Q: The target is a PadR family transcriptional regulator: MKQRIKPFLPLSPASLHILLALAAEDLHGYGIMQEIARQSAGQYKIGPGTLYDNLKKLVGQGLVEETASRSATSDPRRRYYRLKALGRGVLVADIKRLTGVLREARTRLRVLKPRRA

The starting binder is an antibody Fv: VH: QVQLQESGPGLVKPSETLSLTCTVSGYSILSGYGWGWIRQPPGKGLEWIGSIYGIDLTLYNPSLKTRVTISVDTSKNQFSLKLSSVTAADTAVYYCARLTESTDPFTGNWSLDIDIWGQGTMVTVSS VL: QSALTQPPSASGSPGQSVTISCTGTSSDIGGNNLVSWYQQHPGKAPKLMIYEVSKRPSGVPDRFSGSKSGNTASLTVSGLQAEDEADYYCSSLDSNFNLVFGGGTKLTVL

The predicted pose of the binder on its target:
């Protein structure tokens, strides 16, 4: 793990989901809220105040940046956010950490066989 | 005590832009609260227009989103509404509001409430 | 547009109890999205009476109570008084994070 990434790990749940929502495309704040809900199948919904506080932090940390609209048909009054190269590196590193946790959990918790349907 | 007061023209011509300002007293607009606009046509119900969190995170009612802009002036502790291309259907009492959210990470329950309302200002769209 | 359905009117005599319903769907009231109630006297701004289904802000008397079952929330006003004559609105979030209101209920004290 590179030393410049290590201080950001582990990501909070809010930060992890925000970075993951931005991994495929630039989004405005409402778009981030929708994508977080979609990715979690509704299990995690971020409130707009919580989103704002986390975006402000992530921008200040250099993980995310504010950007202009990518489309002529997009709403010019909305602020868009983009995952920066450092932010992508942090996201990948946190996913590697979580993959290790999941692997260990599967080993130690033993998967039960399905009951007869 | 926290107080919200709307100001702006009471009469707007069709096709022009409705512009209102809300002055927040007794509390910083850069807090963790949201700041929003709600309207009520005469004799009708309440309609949420949109809200802003901090200086730049906006949520807009989809039916109005192409015409609405909400912004903050931190130096004056104010937030504002611009609603473009107005028609008679935009005639209403306009309220500014402070919004509170709560989220329970264990149950997933969350809510968004208006805990402080301005006095309201009537805006008429007429020739 | 009213995503939440309220009866247009309700009435009761002084001292009685009146219950106002607010019906939505599994995407708002029936889900993890909680319900608030506002009171509005003629010519005045609304006032928050109930939040998080059943909680009262400071200064709201305990004769105002709220509940929720399935897709329906209820506001109960017990010990009805003349000043309770007003319009009452429920609100919730929808699945797209929009703040939505019921159509309103005019409560008349007979």
């Amino acid at each position: 793990m590179k030393q410049r990434i290590k201080p950001f790990l582990p990501l909070s749940p809010a930060s992890l989901h925000i970075l993951l929502a931005l991994a495929a495309e630039d989004l405005h704040g409402y778009g981030i809220m929708q994508e977080i809900a979609r990715q979690s199948a509704g299990q995690y919904k971020i409130g707009p105040g919580t989103l704002y506080d986390n975006l402000k932090k992530l921008v200040g940390q250099g993980l995310v940046e504010e950007t202009a609209s990518r489309s002529a048909t997009s709403d010019p009054r909305r602020r868009y956010y983009r995952l920066k190269a450092l932010g992508r590196g942090v996201l990948v590193a946190d996913i590697k950490r979580l993959t290790g946790v999941l692997r260990e959990a599967r080993t130690r918790l033993r998967v039960l066989k399905p009951r007869r349907a | 005590q926290v107080q919200l007061q709307e100001s702006g023209p009471g009469l707007v011509k069709p096709s022009e832009t409705l512009s209102l300002t809300c002055t927040v007293s007794g509390y910083s607009i850069l807090s963790g609260y949201g700041w929003g606009w709600i309207r009520q046509p005469p004799g009708k119900g309440l309609e949420w227009i949109g809200s802003i969190y901090g200086i730049d995170l906006t949520l807009y009612n989809p039916s109005l989103k192409t015409r609405v802009t909400i912004s903050v002036d931190t130096s004056k502790n104010q937030f504002s509404l611009k609603l473009s291309s107005v028609t008679a259907a935009d005639t209403a009492v306009y309220y500014c509001a402070r919004l509170t959210e709560s989220t329970d990470p264990f149950t997933g329950n969350w809510s968004l409430d208006i805990d402080i309302w301005g006095q309201g200002t009537m805006v008429t769209v007429s020739s | 547009q009213s995503a939440l359905t309220q009866p247009p009117s309700a009435s009761g005599s002084p001292g009685q109890s009146v219950t106002i319903s607010c019906t939505g769907t599994s995407s708002d009231i029936g889900g993890n999205n909680l319900v608030s109630w506002y009171q509005q006297h003629p010519g005045k701004a609304p006032k928050l009476m109930i939040y998080e289904v059943s909680k009262r802000p400071s200064g709201v008397p305990d004769r105002f109570s709220g509940s929720k079952s399935g897709n329906t929330a209820s506001l109960t006003v017990s010990g009805l008084q003349a000043e309770d004559e007003a319009d009452y609105y429920c609100s919730s979030l929808d699945s797209n994070f929009n703040l939505v209101f019921g159509g309103g209920t005019k409560l008349t004290v007979l």

Where do they meet?

A: The site centers on the target's helical residues P48 to Y52 and the preceding loop, K45 to G47. It also takes in helical Y30 and M33 and an arginine loop, R77 to R79. Target residues have no prefix, while H: and L: mark the binder's heavy and light chains, each numbered sequentially. All structures and outcomes here are computed, with no experimental confirmation.

Q: What does the first round, H:Y53H/H:L57R, do?

A: Both positions are in CDR-H2, where H:Y53 rests against P48, G49 and Y52, and H:L57 against G29, P48, L51 and Y52. The variant is a poorer predicted binder, with no reliable placement on the target. A charged arginine may suit this largely nonpolar patch badly, but the two substitutions cannot be separated. The starting design remains the baseline, the best so far, on which each round builds.

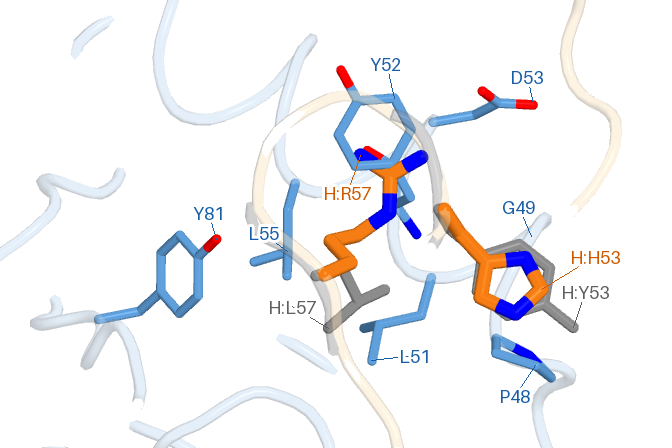
H:Y53H/H:L57R is overlaid on the earlier pose near P48, G49, L51 and Y52, with old side chains gray, new ones orange and target residues blue. Throughout, dashed lines are the polar contacts of just the one model drawn; only those that persist from model to model count as bonds in the text.

Q: What about H:E101V in CDR-H3?

A: H:E101 lies against G47 and G49 and hydrogen-bonds to the backbone of G49 and T50 and to the T50 side chain. Valine gives a poorer predicted binder whose pose is uncertain. Its side chain cannot make those bonds, which probably explains the loss.

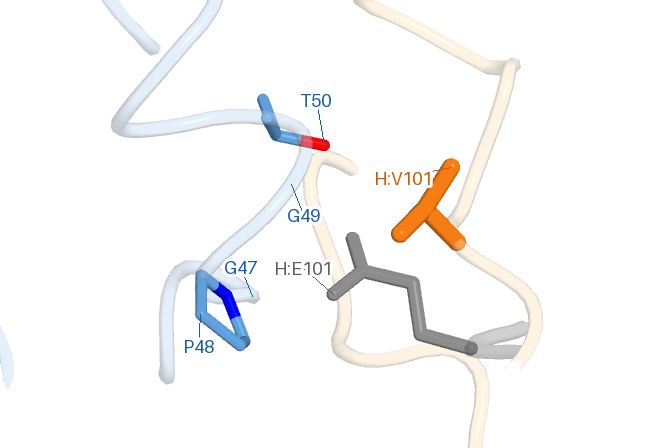
H:E101V is shown beside target residues G47 to T50.

Q: And H:Y53W?

A: The tyrosine touches P48, G49 and Y52. With tryptophan the design is a better predicted binder and becomes the baseline. The new ring contacts P48 and G49 but no longer Y52, so the gain may come from a broader flat surface fitting over the proline and glycine.

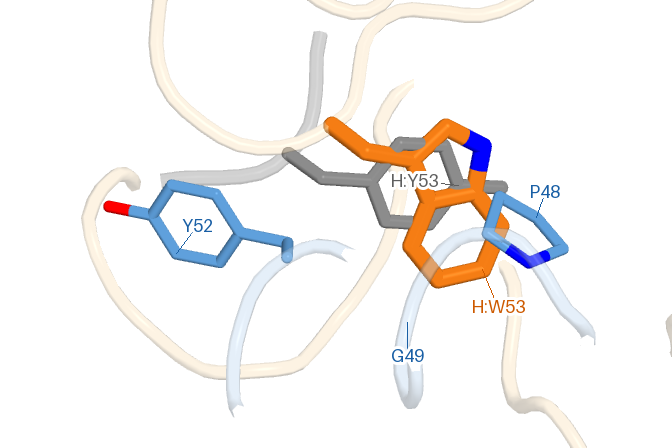
H:Y53W is shown with P48, G49 and Y52.

Q: How does H:L59I fare?

A: This CDR-H2 leucine meets Y30, M33 and P48 in the baseline. The variant is a comparable predicted binder, so leucine stays. Isoleucine reaches the same residues, suggesting that either shape fits. Elsewhere, framework H:K65 comes near the similarly charged R78.

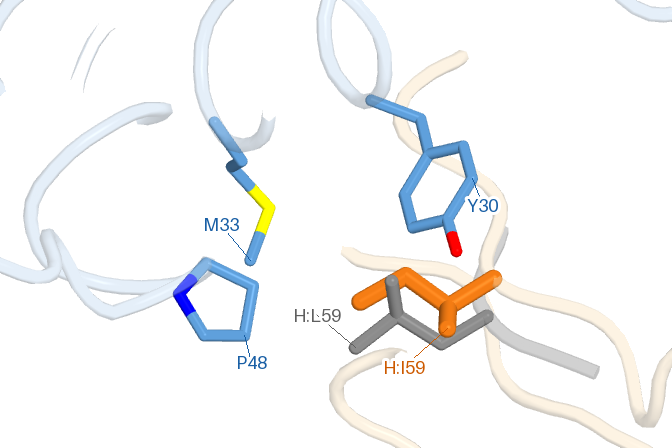
H:L59I is shown with Y30, M33 and P48.

Q: What happens with H:E101W?

A: This replaces the glutamate bonded to G49 and T50. The result is a much poorer predicted binder, lacking a dependable pose. Tryptophan probably cannot reproduce those bonds, and its bulk may be hard to fit so close to the target's backbone.

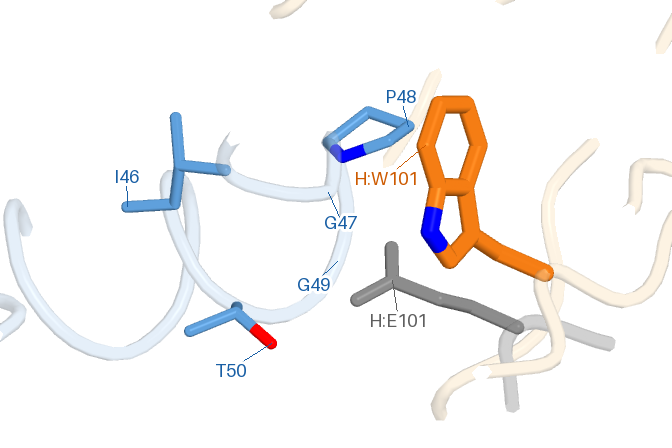
H:E101W is shown beside target residues I46 to T50.

Q: And H:L57I?

A: H:L57 currently contacts G29, P48 and L51. Isoleucine makes a better predicted binder and is carried forward. It sits against L51 and Y52, while neighboring H:D56 loses its salt bridge to R79 and gains a hydrogen bond to Y81. Branching nearer the backbone may seat the loop more favorably while keeping the contact hydrophobic.

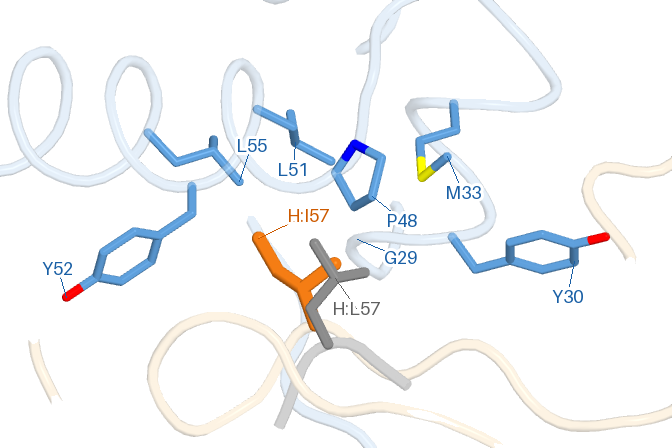
H:L57I is shown among target residues including G29, P48, L51 and Y52.

Q: What does H:G54K do in the same loop?

A: The glycine only grazes Y52. This variant is a poorer predicted binder. Lysine does lie against Y52, but the pose shifts: H:I55 loses contact with R79 and H:L112 with P48, although L:N33 gains a hydrogen bond to K45. Making room for a side chain here seems to disturb packing elsewhere.

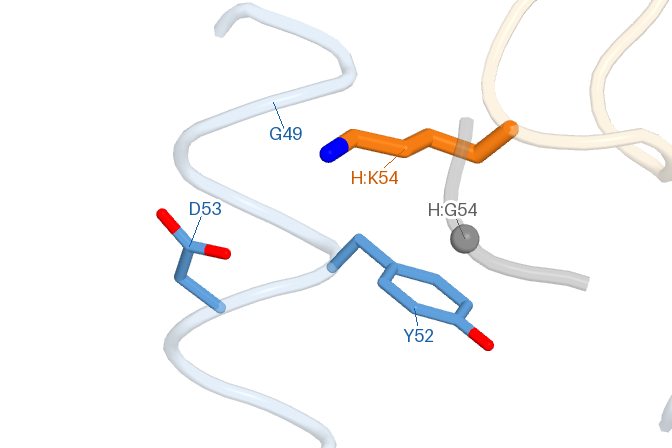
H:G54K is shown with G49, Y52 and D53.

Q: What about H:T107K?

A: This CDR-H3 threonine has no consistent contact with the target. The variant is neither a better nor a poorer predicted binder, and the baseline stands. Lysine merely brushes Q43, so the position is probably too peripheral for this substitution to matter.

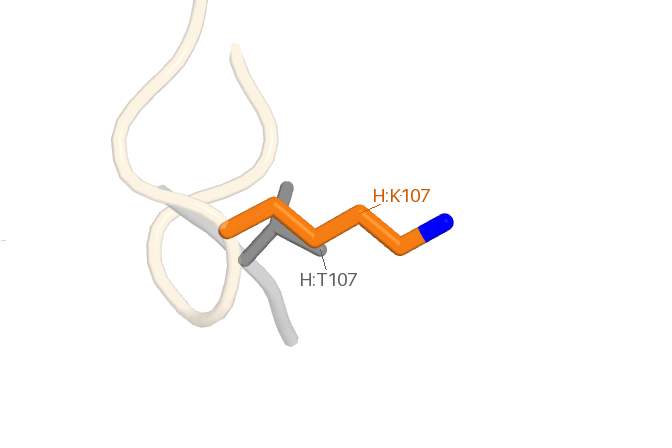
H:T107K is shown with no target residue near enough to draw.

Q: How does H:E101Q compare?

A: The glutamate touches G47 and hydrogen-bonds to G49 and T50. Glutamine yields about as good a predicted binder, though it is not adopted. It preserves all those contacts, which suggests that reach and hydrogen bonding matter more here than negative charge.

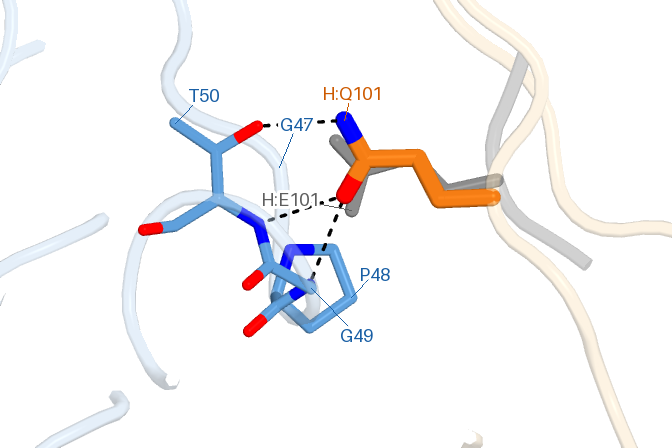
H:E101Q is shown beside target residues G47 to T50.

Q: And H:G54D?

A: Again the residue replaced is the glycine at the edge of Y52. Aspartate makes a far poorer predicted binder, and no trustworthy pose emerges. The loop may need glycine's small size or backbone freedom, and a negative charge near the target's D53 could add to the cost.

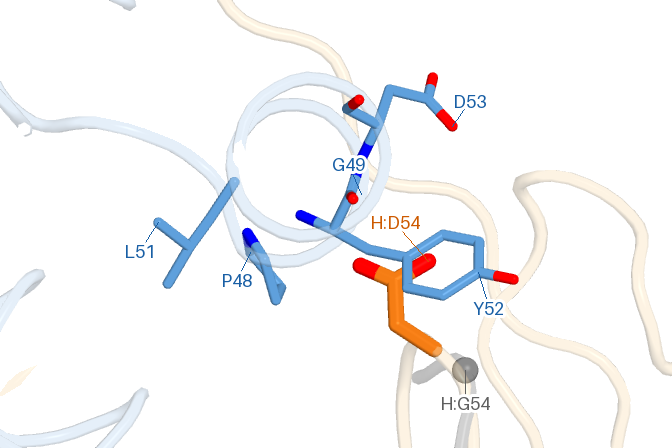
H:G54D is overlaid on the earlier pose near G49, Y52 and D53.

Q: What comes of H:E101D?

A: The baseline still has glutamate bonded to G49 and T50. With aspartate it is a much poorer predicted binder that cannot be placed reliably. The charge is the same, but the side chain is one carbon shorter. Since glutamine is tolerated, the likely requirement is a hydrogen-bond acceptor held at the right distance.

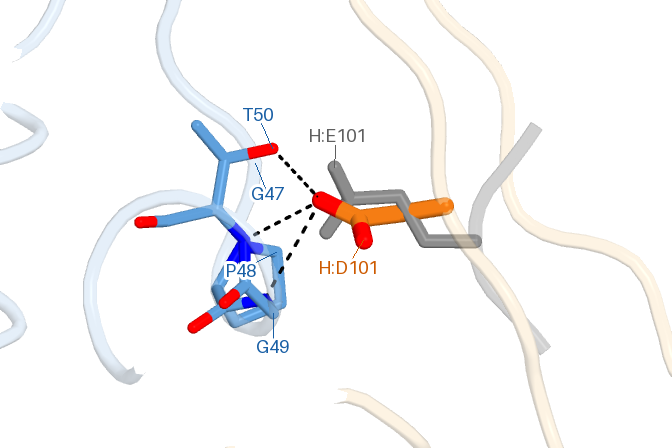
H:E101D is shown beside target residues G47 to T50.

Q: What does the pair H:G32A/H:W110L do?

A: H:G32 in CDR-H1 lightly touches G49, Y52 and D53. H:W110 in CDR-H3 covers M33 and K45 through P48, and hydrogen-bonds to the K45 backbone. Together the substitutions give a better predicted binder, and both enter the baseline. Alanine skims G49 and D53, and leucine keeps only G47, but H:I57 gains contact with G29 and H:E101 with G49. A smaller side chain at H:110 may let the central contacts settle closer, although neither substitution can be credited alone.

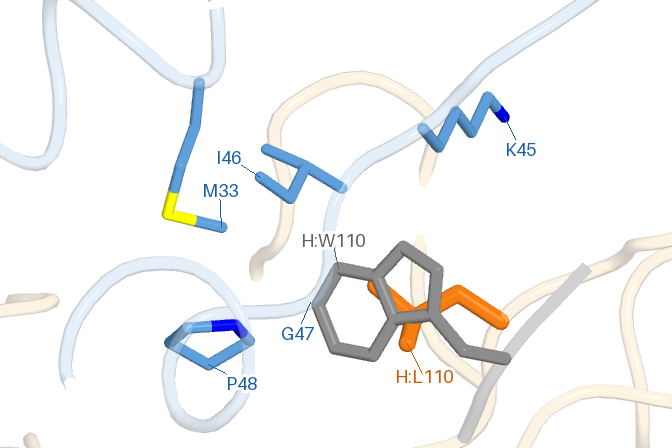
H:W110L is shown with M33 and target residues K45 to P48.

Q: And H:Y60K/H:L110Y?

A: H:Y60 in CDR-H2 just reaches R77 and R78, while H:L110 rests on G47. This is a far poorer predicted binder, so neither is kept. The lysine finds no stable contact, and the tyrosine lies against K45 instead of G47. Positive charge near the arginine loop could be responsible, as could the ring at H:110, or both.

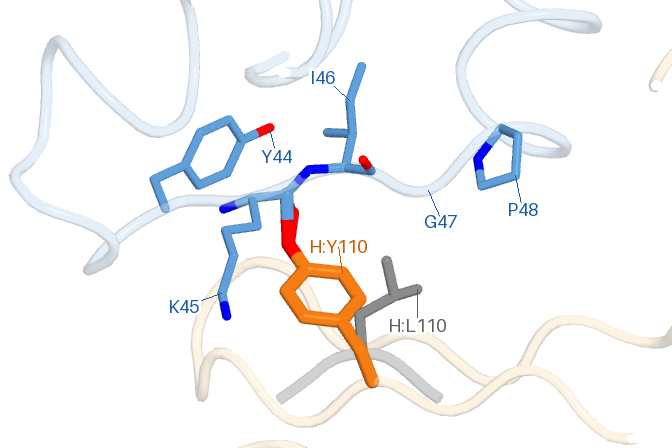
H:L110Y is shown beside target residues Y44 to P48.

Q: What about H:T103K in CDR-H3?

A: The threonine makes no lasting contact with the target. Lysine leaves the design an essentially equal predicted binder and is not retained. It does hydrogen-bond to the K45 backbone, but that may only offset the cost of displacing water and restraining a flexible side chain.

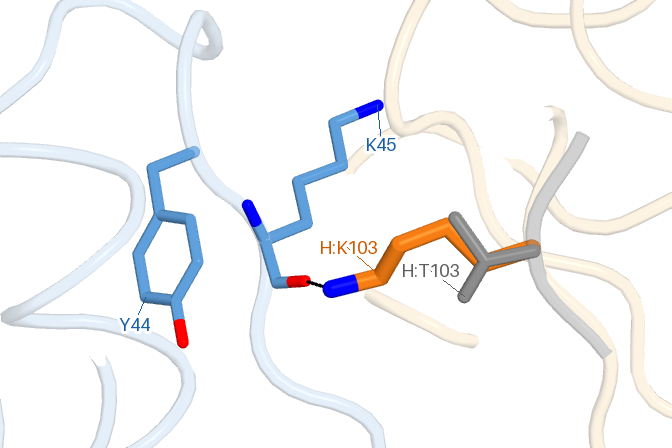
H:T103K is shown with Y44 and K45.

Q: How does H:I57K turn out?

A: H:I57 nestles against G29, L51 and Y52. The lysine variant is a much poorer predicted binder, with no convincing pose. It probably forces a charge into a hydrophobic contact, which would also fit the earlier round containing H:L57R.

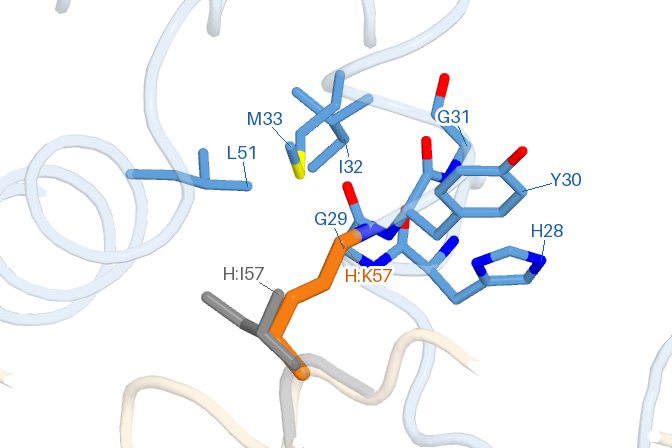
H:I57K is overlaid on the earlier pose near G29, Y30, M33 and L51.

Q: And H:G54L?

A: The glycine has only its glancing contact with Y52. Leucine produces a far poorer predicted binder. It presses against Y52, and L:F97 picks up A37, but H:W53 loses G49. With positive, negative and nonpolar replacements all losing ground, the likely problem is having a sizable side chain here at all.

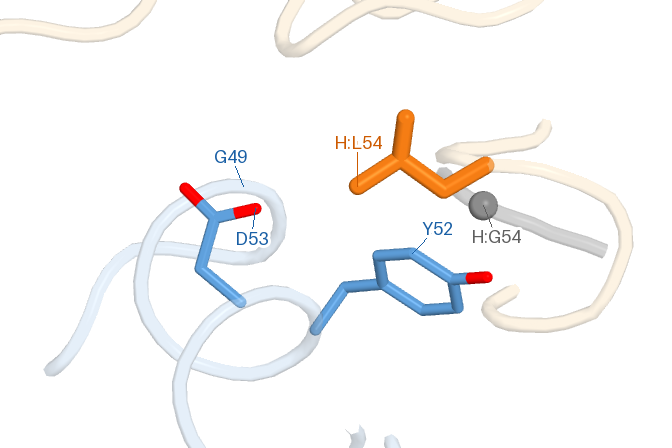
H:G54L is shown with G49, Y52 and D53.

Q: What does H:Y33K do?

A: This CDR-H1 tyrosine has no regular contact with the target. The variant is a better predicted binder and becomes the baseline. Lysine makes no regular contact either, though L:F97 gains one with A37. That contact also appears with H:G54L, so the contacts do not explain the improvement.

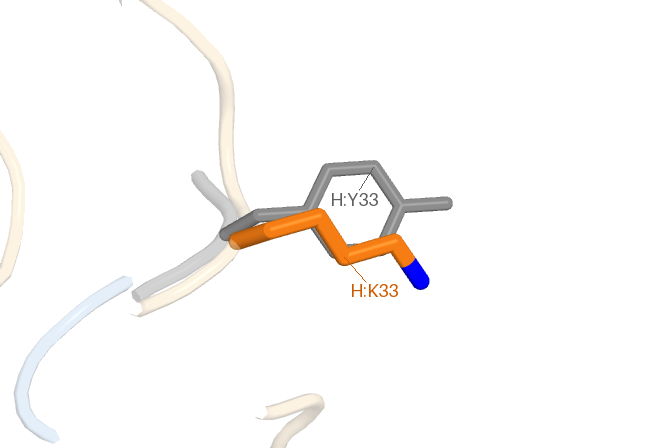
H:Y33K is shown with no target residue near enough to draw.

Q: Which design is best overall?

A: The one carrying H:G32A/H:Y33K/H:Y53W/H:L57I/H:W110L, with the light chain unchanged. It is a far better predicted binder than the start, and its interface is modelled with confidence.

Its sequence is: VH: QVQLQESGPGLVKPSETLSLTCTVSGYSILSAKGWGWIRQPPGKGLEWIGSIWGIDITLYNPSLKTRVTISVDTSKNQFSLKLSSVTAADTAVYYCARLTESTDPFTGNLSLDIDIWGQGTMVTVSS VL: QSALTQPPSASGSPGQSVTISCTGTSSDIGGNNLVSWYQQHPGKAPKLMIYEVSKRPSGVPDRFSGSKSGNTASLTVSGLQAEDEADYYCSSLDSNFNLVFGGGTKLTVL

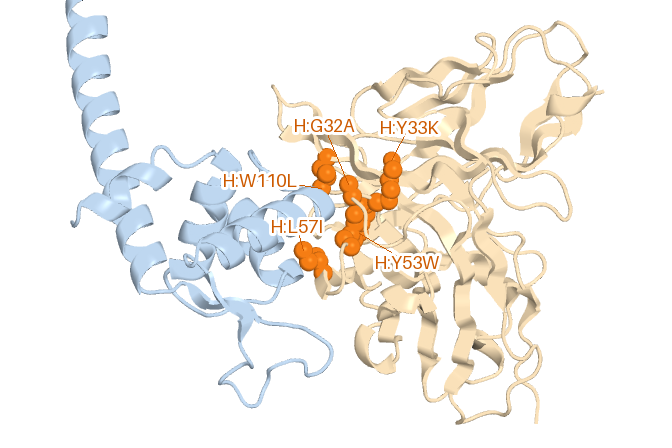
The whole final complex is shown with the target pale blue, the binder pale orange and side chains that differ from the start as orange spheres.

Q: So what does this target want from a binder?

A: The predictions favor a polar anchor surrounded by hydrophobic packing. The anchor is H:101, where glutamate or glutamine has the length to hydrogen-bond to G49 and T50. Around it they favor tryptophan at H:53 over P48 and G49, isoleucine at H:57 against G29, L51 and Y52, and leucine or isoleucine at H:59 against Y30, M33 and P48. Leucine at H:110, on G47, is favored in combination with alanine at H:32, and lysine at H:33 helps for reasons that remain unclear.

Other modelled contacts come from positions that are never varied, so their preferences are unknown. H:D56, H:T58, H:K65 and H:V68 engage the arginine loop, and H:L112 meets P48. L:F97 lies against Y30, M33, A37 and K45, while L:N33 and L:N96 hydrogen-bond to K45 and Y30, respectively.

The predictions argue against replacing glycine at H:54, putting positive charge at H:57, or using a shorter or hydrophobic side chain at H:101. They also disfavor H:Y60K/H:L110Y as a pair, and lysines at the peripheral H:103 and H:107 bring no clear gain in predicted binding.